Side-chain changes in a minibinder against a DUF4142 protein

The target is a DUF4142 domain-containing protein from Candidatus Kryptonia, and the sequence used may be a single domain of it. The site is a largely helical surface where glycines, alanines and other hydrophobic residues lie among charged side chains, many of them basic.

Target sequence: MKHLKKRIILFLLLPSILLSQSLKDYFDEFEGYCRNVRGYAGALIAEVRRENIVIPDVAKIYAEKVGNSLKDAKQSYEKIKKSLKKGQFELVKGNIAYLDDYCKRAELHYKNLIDEINKSNPKPERVKEFSTAIYNEFKRASNEARLIKEKLGIK

Starting design, a 90-residue minibinder: EEIEGETPEQKAYRADLKRAAFRASLAVPVLRALAEVKGLDEDDVDDETFLETMEEALEKLQEIIDQLPPSELTDASKPGVRAAFAELVA

Modelled complex:
Amino acid sequence: MKHLKKRIILFLLLPSILLSQSLKDYFDEFEGYCRNVRGYAGALIAEVRRENIVIPDVAKIYAEKVGNSLKDAKQSYEKIKKSLKKGQFELVKGNIAYLDDYCKRAELHYKNLIDEINKSNPKPERVKEFSTAIYNEFKRASNEARLIKEKLGIK
Amino acid sequence: EEIEGETPEQKAYRADLKRAAFRASLAVPVLRALAEVKGLDEDDVDDETFLETMEEALEKLQEIIDQLPPSELTDASKPGVRAAFAELVA
């Protein structure tokens, strides 16, 4: 009886260990894309602040990098969610709800950013406003991912 | 380098876009190099310090751009460009 329980416990642990290693890779990937989102949003803010003018083609170059980073982060985040077992999801479902919201808000701010850049006379303050909002949402997203990792015991 | 029928104004604008694309492609790598030198944690830095570091990154990139011929601004991943930039931030 003890040997059977020991074998069952060991058998259940092996898949969890392997999943934790794969999940760690997905979190590392997601956190990297979050840094890219913040980085390119920050670069756009700095570019606009430097001369206090929006040059649309230049702003579009930075905004494309922000958008690509947002897309990559979303794809990575979906991998994380699909990799969570039911028990893991129940433990972090509150954090997942916050992360979903931050990603949705960032997408809305990105749409507003693109709409502003495409106007005939884009305003530097509005481009900075929307870029700052994207930066802040993904600062929160990175922090939430860290909290999830802590709850799941991912180092 | 020359496009047939291009006006001087069009040529200048195209060069400006190449410079902007060059800055954009290196902005995040340069930020990371500066953050490492300054001992800053990109995941735990205040917003003003982050923005100031990014502004410094763009300034250093402009210094590199001013030293490069326009033909060198087509591939930001070139080893020589990356090496020159690493030396500049050290």

The binder meets the site with its first helix (contacts from Y13 to R32), its second helix (D47 to L58) and the loop between them. All structures and outcomes below are a model's predictions, and none is a laboratory measurement. Each mutant is made from the best design so far and compared with it, beginning with the starting design. Changes always refer to binder residues.

1. The first mutant is Y13F + R23G + A24S + L51V. In the first helix, Y13 hydrogen-bonds to target D57, R23 forms a salt bridge with target E47, and A24 rests against target Y62 and K65. In the second, L51 touches target I45, A46 and R49. The mutant is predicted to bind far less tightly than the starting design. The model cannot place it reliably, so its contacts are unknown. Losing a hydroxyl, a charge and some hydrophobic bulk together may be too costly, and glycine may also loosen the helix.

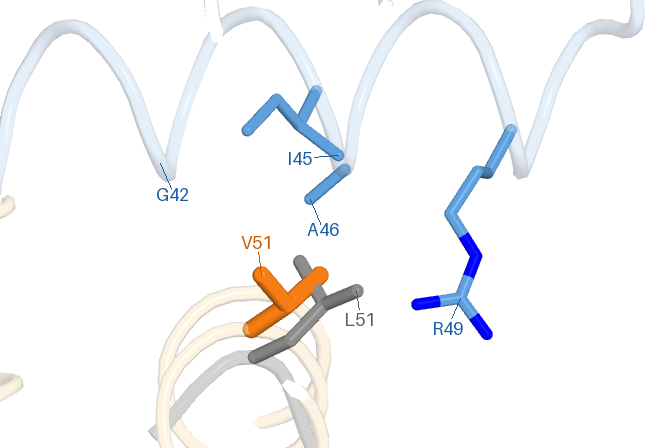
Binder change L51→V beside target G42, I45, A46 and R49, with the old side chain gray, the new one orange and target residues blue. Here and below, any dashes link polar atoms that lie close in one sampled model; the text goes by what most predictions agree on, which may be fewer bonds.

2. A24→R + D43→L + F50→V + L58→V alters both helices and the loop. A24 lies against target Y62 and K65, the loop's D43 pairs with target R35 and R38, F50 meets target R38 and Y135, and L58 touches target A46. Once these changes are introduced, the predicted interaction weakens greatly. Again no dependable pose emerges. Plausibly, arginine is unwelcome beside the target's lysine, leucine cannot replace the acid, and the valines are too short.

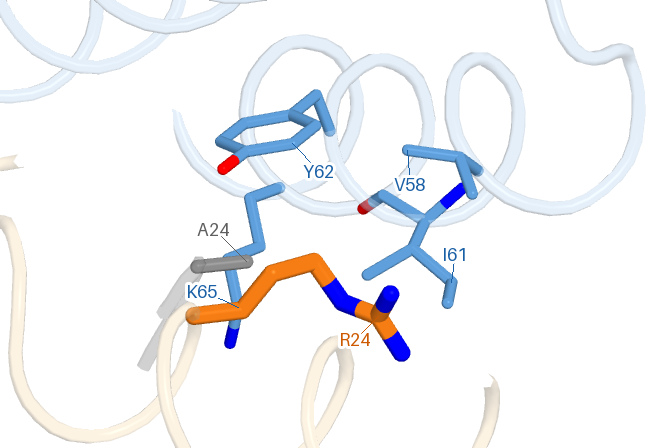
A24→R near target V58, I61, Y62 and K65, with the mutant laid onto the earlier design's pose.

3. Y13→P + D43→T + E55→K replaces the tyrosine bonded to target D57, the aspartate paired with target R35 and R38, and a second-helix glutamate that touches target A46 and pairs with target R49. The combination sharply reduces predicted affinity. P13 makes no lasting contact, T43 only grazes target R38, and K55 only brushes target A46. Removing acids from a basic surface is a likely cause, though proline may also distort the first helix.

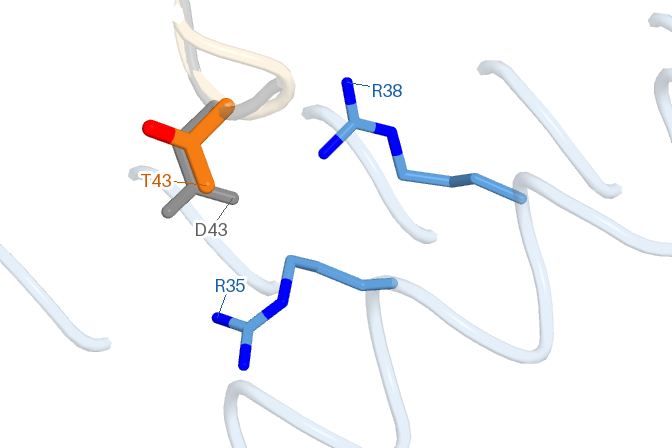
D43→T with target R35 and R38.

4. In A21→M + D43→W + D46→Q, the first-helix alanine originally touches target I61, while in the loop D43 holds the target's R35 and R38 and D46 just reaches target K139. The computed effect on binding is strongly unfavorable. M21 still meets target I61, but W43 lies against target G39 and Y135, and binder D47 loses its hold on that tyrosine. The loop appears to rearrange, with new aromatic contact a poor exchange for the salt bridges.

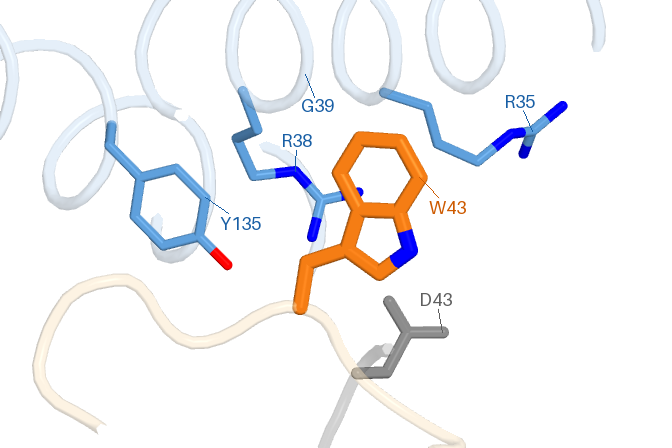
D43→W with target R35, R38, G39 and Y135, the old binder laid onto the new pose.

5. S25→D + V45→I + L88→K changes a first-helix serine that skims target Y40 and K65, a loop valine whose backbone hydrogen-bonds to target K139, and a third-helix leucine with no steady target contact. This mutant is predicted to bind more tightly and becomes the best design so far. D25 forms a salt bridge with target K65, I45 keeps the backbone bond, and K88 stays clear of the target. The new charge pair is the most visible explanation, but its share cannot be separated from the other changes.

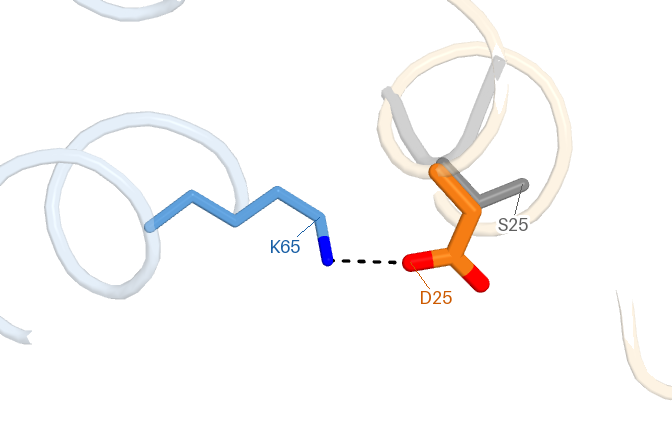
S25→D with target K65.

6. Next is D16→F + F50→Y + P70→V + R82→M. Of the old residues, only F50 steadily touches the target, at R38, G39 and Y135. D16 is in the first helix, P70 in a later loop and R82 in the third helix. With these changes the modelled interaction strengthens, and all four are carried forward in the new best design so far. F16 settles onto target I55 and V58, while Y50 keeps target Y135 and hydrogen-bonds to the backbone of target G39. V70 and M82 remain off the interface. Covering more hydrophobic surface and adding a hydrogen bond could each contribute.

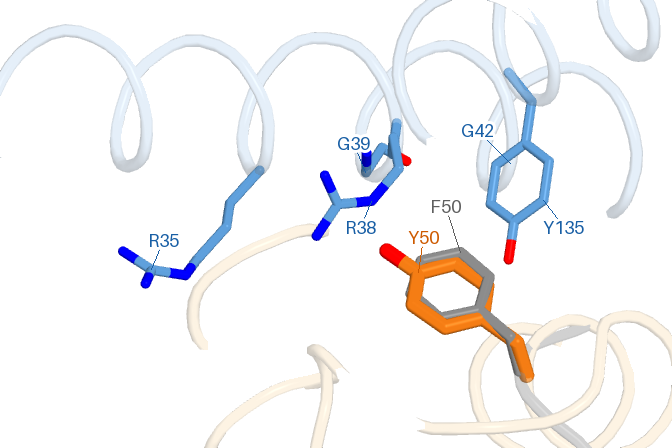
F50→Y with target R35, R38, G39, G42 and Y135.

7. F16→D + A33→T + A84→K restores aspartate where phenylalanine covers target I55 and V58, and replaces first- and third-helix alanines that make no steady contact. Predicted affinity falls. None of the new side chains engages the target, and the backbone bond from binder I45 to target K139 disappears. Since only position 16 gives up a direct contact, its hydrophobic packing probably matters, although the other changes could act through the fold.

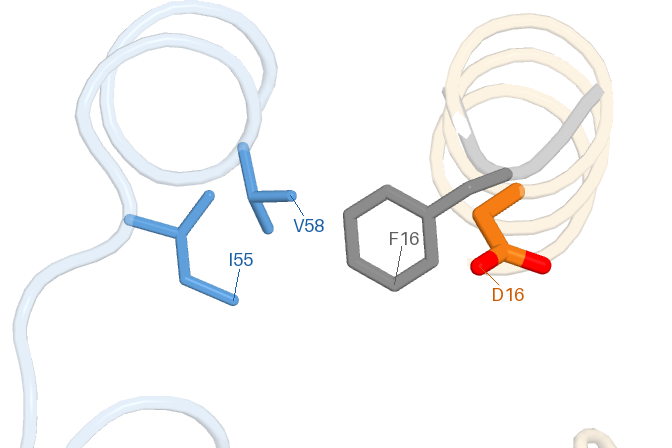
F16→D with target I55 and V58.

8. D25→S + R32→Q + Y50→F changes the aspartate paired with target K65, the first-helix arginine hydrogen-bonded to target N36, and the tyrosine bonded to target G39. The predicted effect on binding is about neutral, and the best design so far is retained. All of these polar links vanish, but F50 still lies against target Y135 and also meets target R38. The ring at position 50 thus seems more important than its hydroxyl. The salt bridge at position 25 also looks dispensable, which leaves the gain in mutant 5 without a clear explanation.

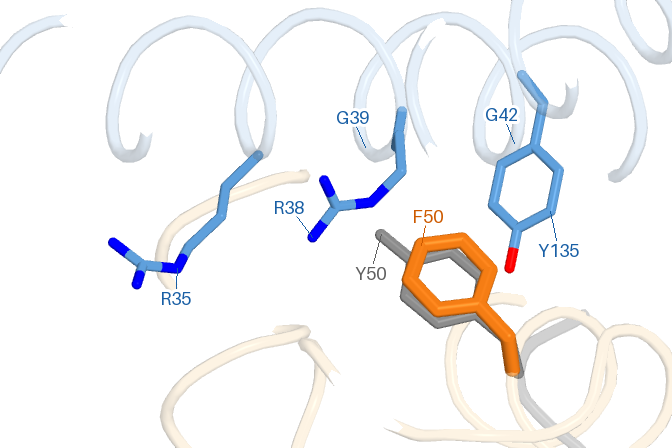
Y50→F with target R35, R38, G39, G42 and Y135.

9. In A24→V + D25→W + D47→M, the alanine originally touches target Y62 and K65, and D25 pairs with that lysine. D47, early in the second helix, hydrogen-bonds to target Y135 and pairs with target K139. The mutant is expected to bind about as tightly as the best design so far, and is not adopted. V24 meets target I61 and Y62, W25 lies along target K65, and M47 rests on target T132 and Y135. Nonpolar contact may compensate for the lost polar bonds, since even lysine offers a hydrocarbon stem to lean on.

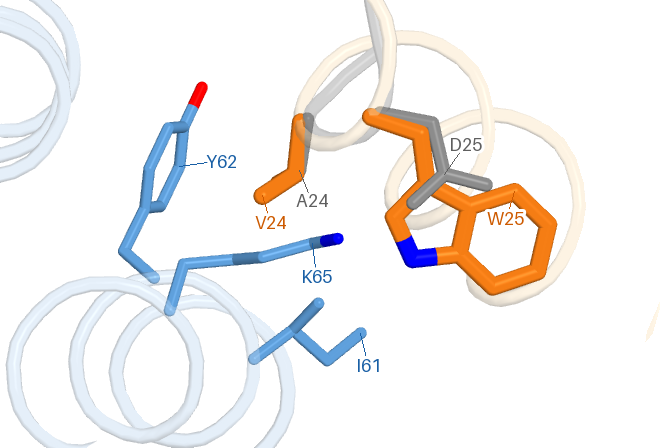
A24→V + D25→W with target I61, Y62 and K65.

10. F16→T + A24→L + E52→Y + M54→L acts on both helices. F16 covers target I55 and V58, A24 meets target Y62 and K65, E52 grazes target R49, and M54 lies over target G39 and A43. Once the changes are made, the predicted interaction weakens. T16 loses contact, L24 additionally reaches target Y40 and I61, Y52 remains marginal, and L54 shifts to target G42 and A43. Binder E48 also loses its salt bridge with target R49. Uncovering the hydrophobic patch would echo mutant 7, and leucine's wider reach does not rescue the combination.

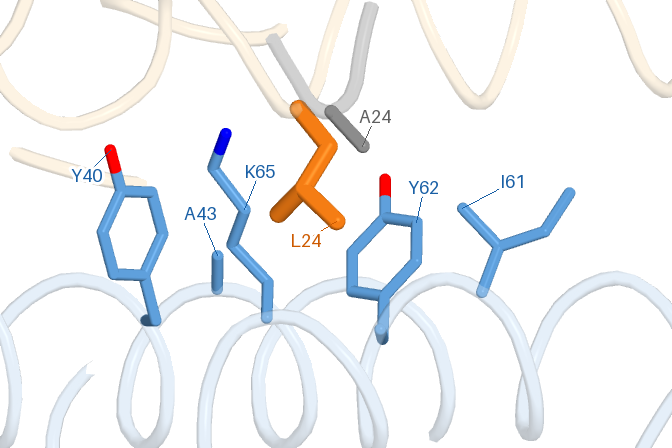
A24→L with target Y40, A43, I61, Y62 and K65.

11. E42→D + D43→E + L58→F swaps the lengths of two loop acids and enlarges a second-helix leucine. E42 leans on target R35, D43 pairs with target R35 and R38, and L58 touches target A43. The set lowers computed affinity. Yet E43 keeps the salt bridges and adds a hydrogen bond to target S142, and F58 spreads over target A43, A46, E47 and Y62. Binder R32, however, leaves target N36 and approaches the like-charged target R35. That repulsion might offset the gains, but the contacts do not clearly explain the result.

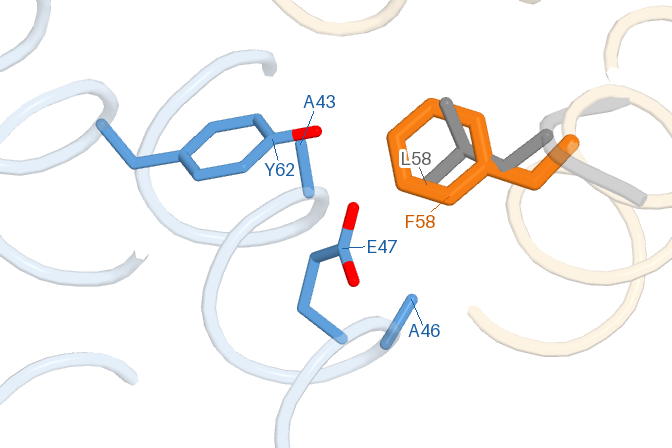
L58→F with target A43, A46, E47 and Y62.

12. A24→K + D43→Y + E48→D + L58→Y replaces the alanine beside target Y62 and K65, the aspartate at target R35 and R38, the second-helix glutamate paired with target R49, and the leucine on target A43. The prediction for binding is strongly unfavorable. K24 brings its charge close to target K65, which loses its pairing with binder D25. Y43 moves to target R146, and the shorter D48 makes no steady contact. Y58 hydrogen-bonds to target E47 and Y62, apparently too little to make up for the disrupted charge pairs.

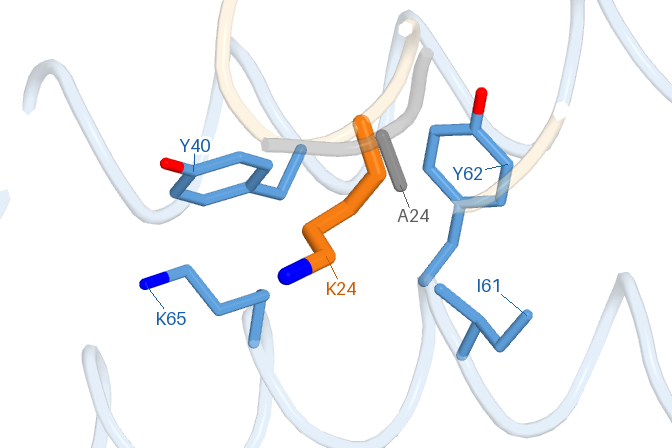
A24→K with target Y40, I61, Y62 and K65.

13. In F16→D + A27→M + D43→E + E48→L, the old residues respectively cover target I55 and V58, skim target A43 and Y62, pair with target R35 and R38, and pair with target R49. The mutant is predicted to bind much less tightly than the best design so far. M27 touches target A43 and E43 preserves the salt bridges, but D16 and L48 do not engage the target. Losing hydrophobic contact and a charge pair together is a reasonable explanation. As in mutant 11, E43 also coincides with binder R32 nearing target R35.

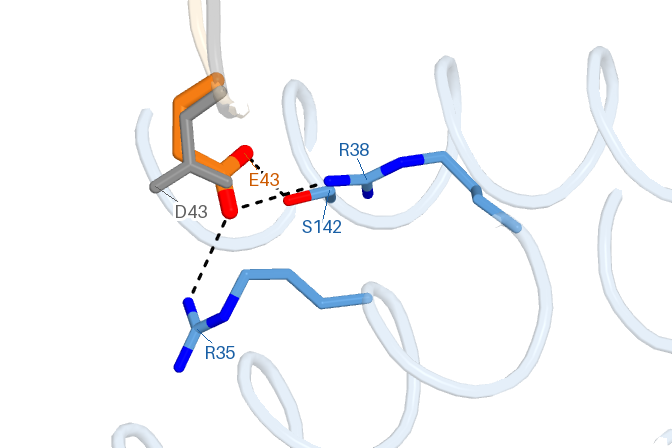
D43→E with target R35, R38 and S142.

14. A24→K + E48→Q + Y50→T changes the alanine against target Y62 and K65, the glutamate paired with target R49, and the tyrosine meeting target G39 and Y135. With these in place, modelled binding weakens greatly. K24 lies against target I61, Y62 and K65, and the neighboring D25 again loses its salt bridge. Q48 hardly reaches target R49, and T50 makes no lasting contact. Unlike phenylalanine, threonine seems too small for the space at position 50, though all three changes may share the cost.

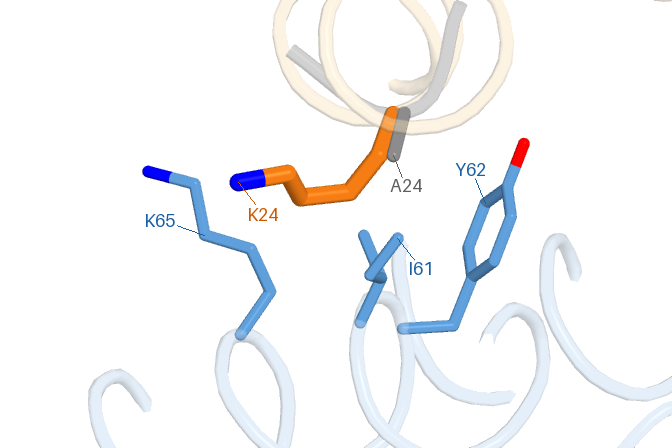
A24→K with target I61, Y62 and K65.

15. R23→M + D25→N + D47→E + E55→Q alters residues that form salt bridges with target E47, K65, K139 and R49, respectively. Predicted affinity is reduced. M23 only brushes target R50 and Y62, N25 hydrogen-bonds to target K65, E47 on the binder meets target Y135 and N136, and Q55 keeps only target A46. All the original charge pairs are gone. Because mutant 9 tolerates losing those at positions 25 and 47, suspicion falls on positions 23 and 55, or on the accumulated loss.

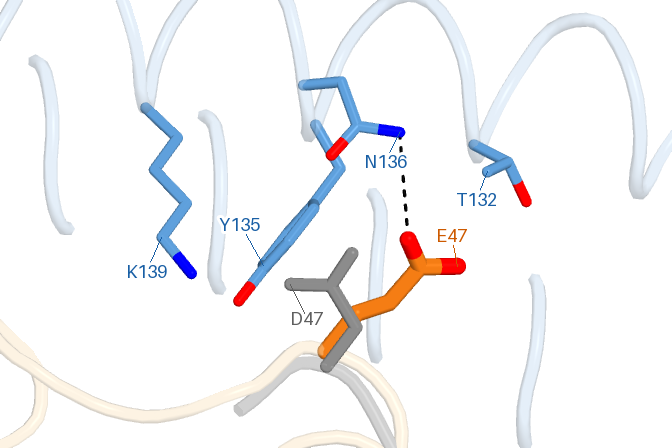
D47→E with target T132, Y135, N136 and K139.

The best design overall is mutant 6, which differs from the start by D16→F + S25→D + V45→I + F50→Y + P70→V + R82→M + L88→K. It is predicted to bind far better than the starting design, and its interface is modelled with confidence.

Final design: EEIEGETPEQKAYRAFLKRAAFRADLAVPVLRALAEVKGLDEDDIDDETYLETMEEALEKLQEIIDQLPVSELTDASKPGVMAAFAEKVA

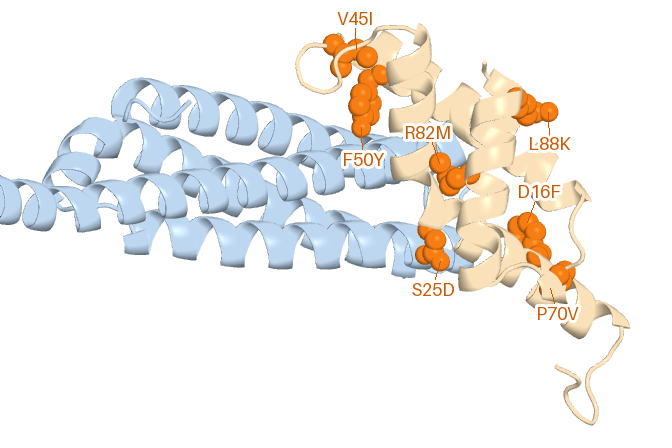
The whole final complex, with the target pale blue, the binder pale orange and side chains that differ from the start as orange spheres.

Since every mutant combines changes, the preferences of individual positions are inferred. The predictions favor a binder with a hydrophobic center: phenylalanine at 16 over target I55 and V58, a small nonpolar residue at 24 against target Y62, and phenylalanine or tyrosine at 50 against target Y135. V28, L51, M54 and L58 of the binder cover the target's glycine- and alanine-rich helix. Around them, the predictions favor aspartate at 43 for target R35 and R38, glutamates at 48 and 55 for target R49, arginine at 23 for target E47, and tyrosine at 13 for target D57. Binder positions 25, 32 and 47 appear more forgiving.

The predictions argue against a positive charge at binder position 24, a small polar residue at 16, loss of the ring at 50, and any of the tested replacements of D43 or E48. Aromatic residues at 58 add contacts but appear only in mutants with weaker predicted binding, so on this target extra contact seems worthwhile only when the existing packing and charge pairing survive.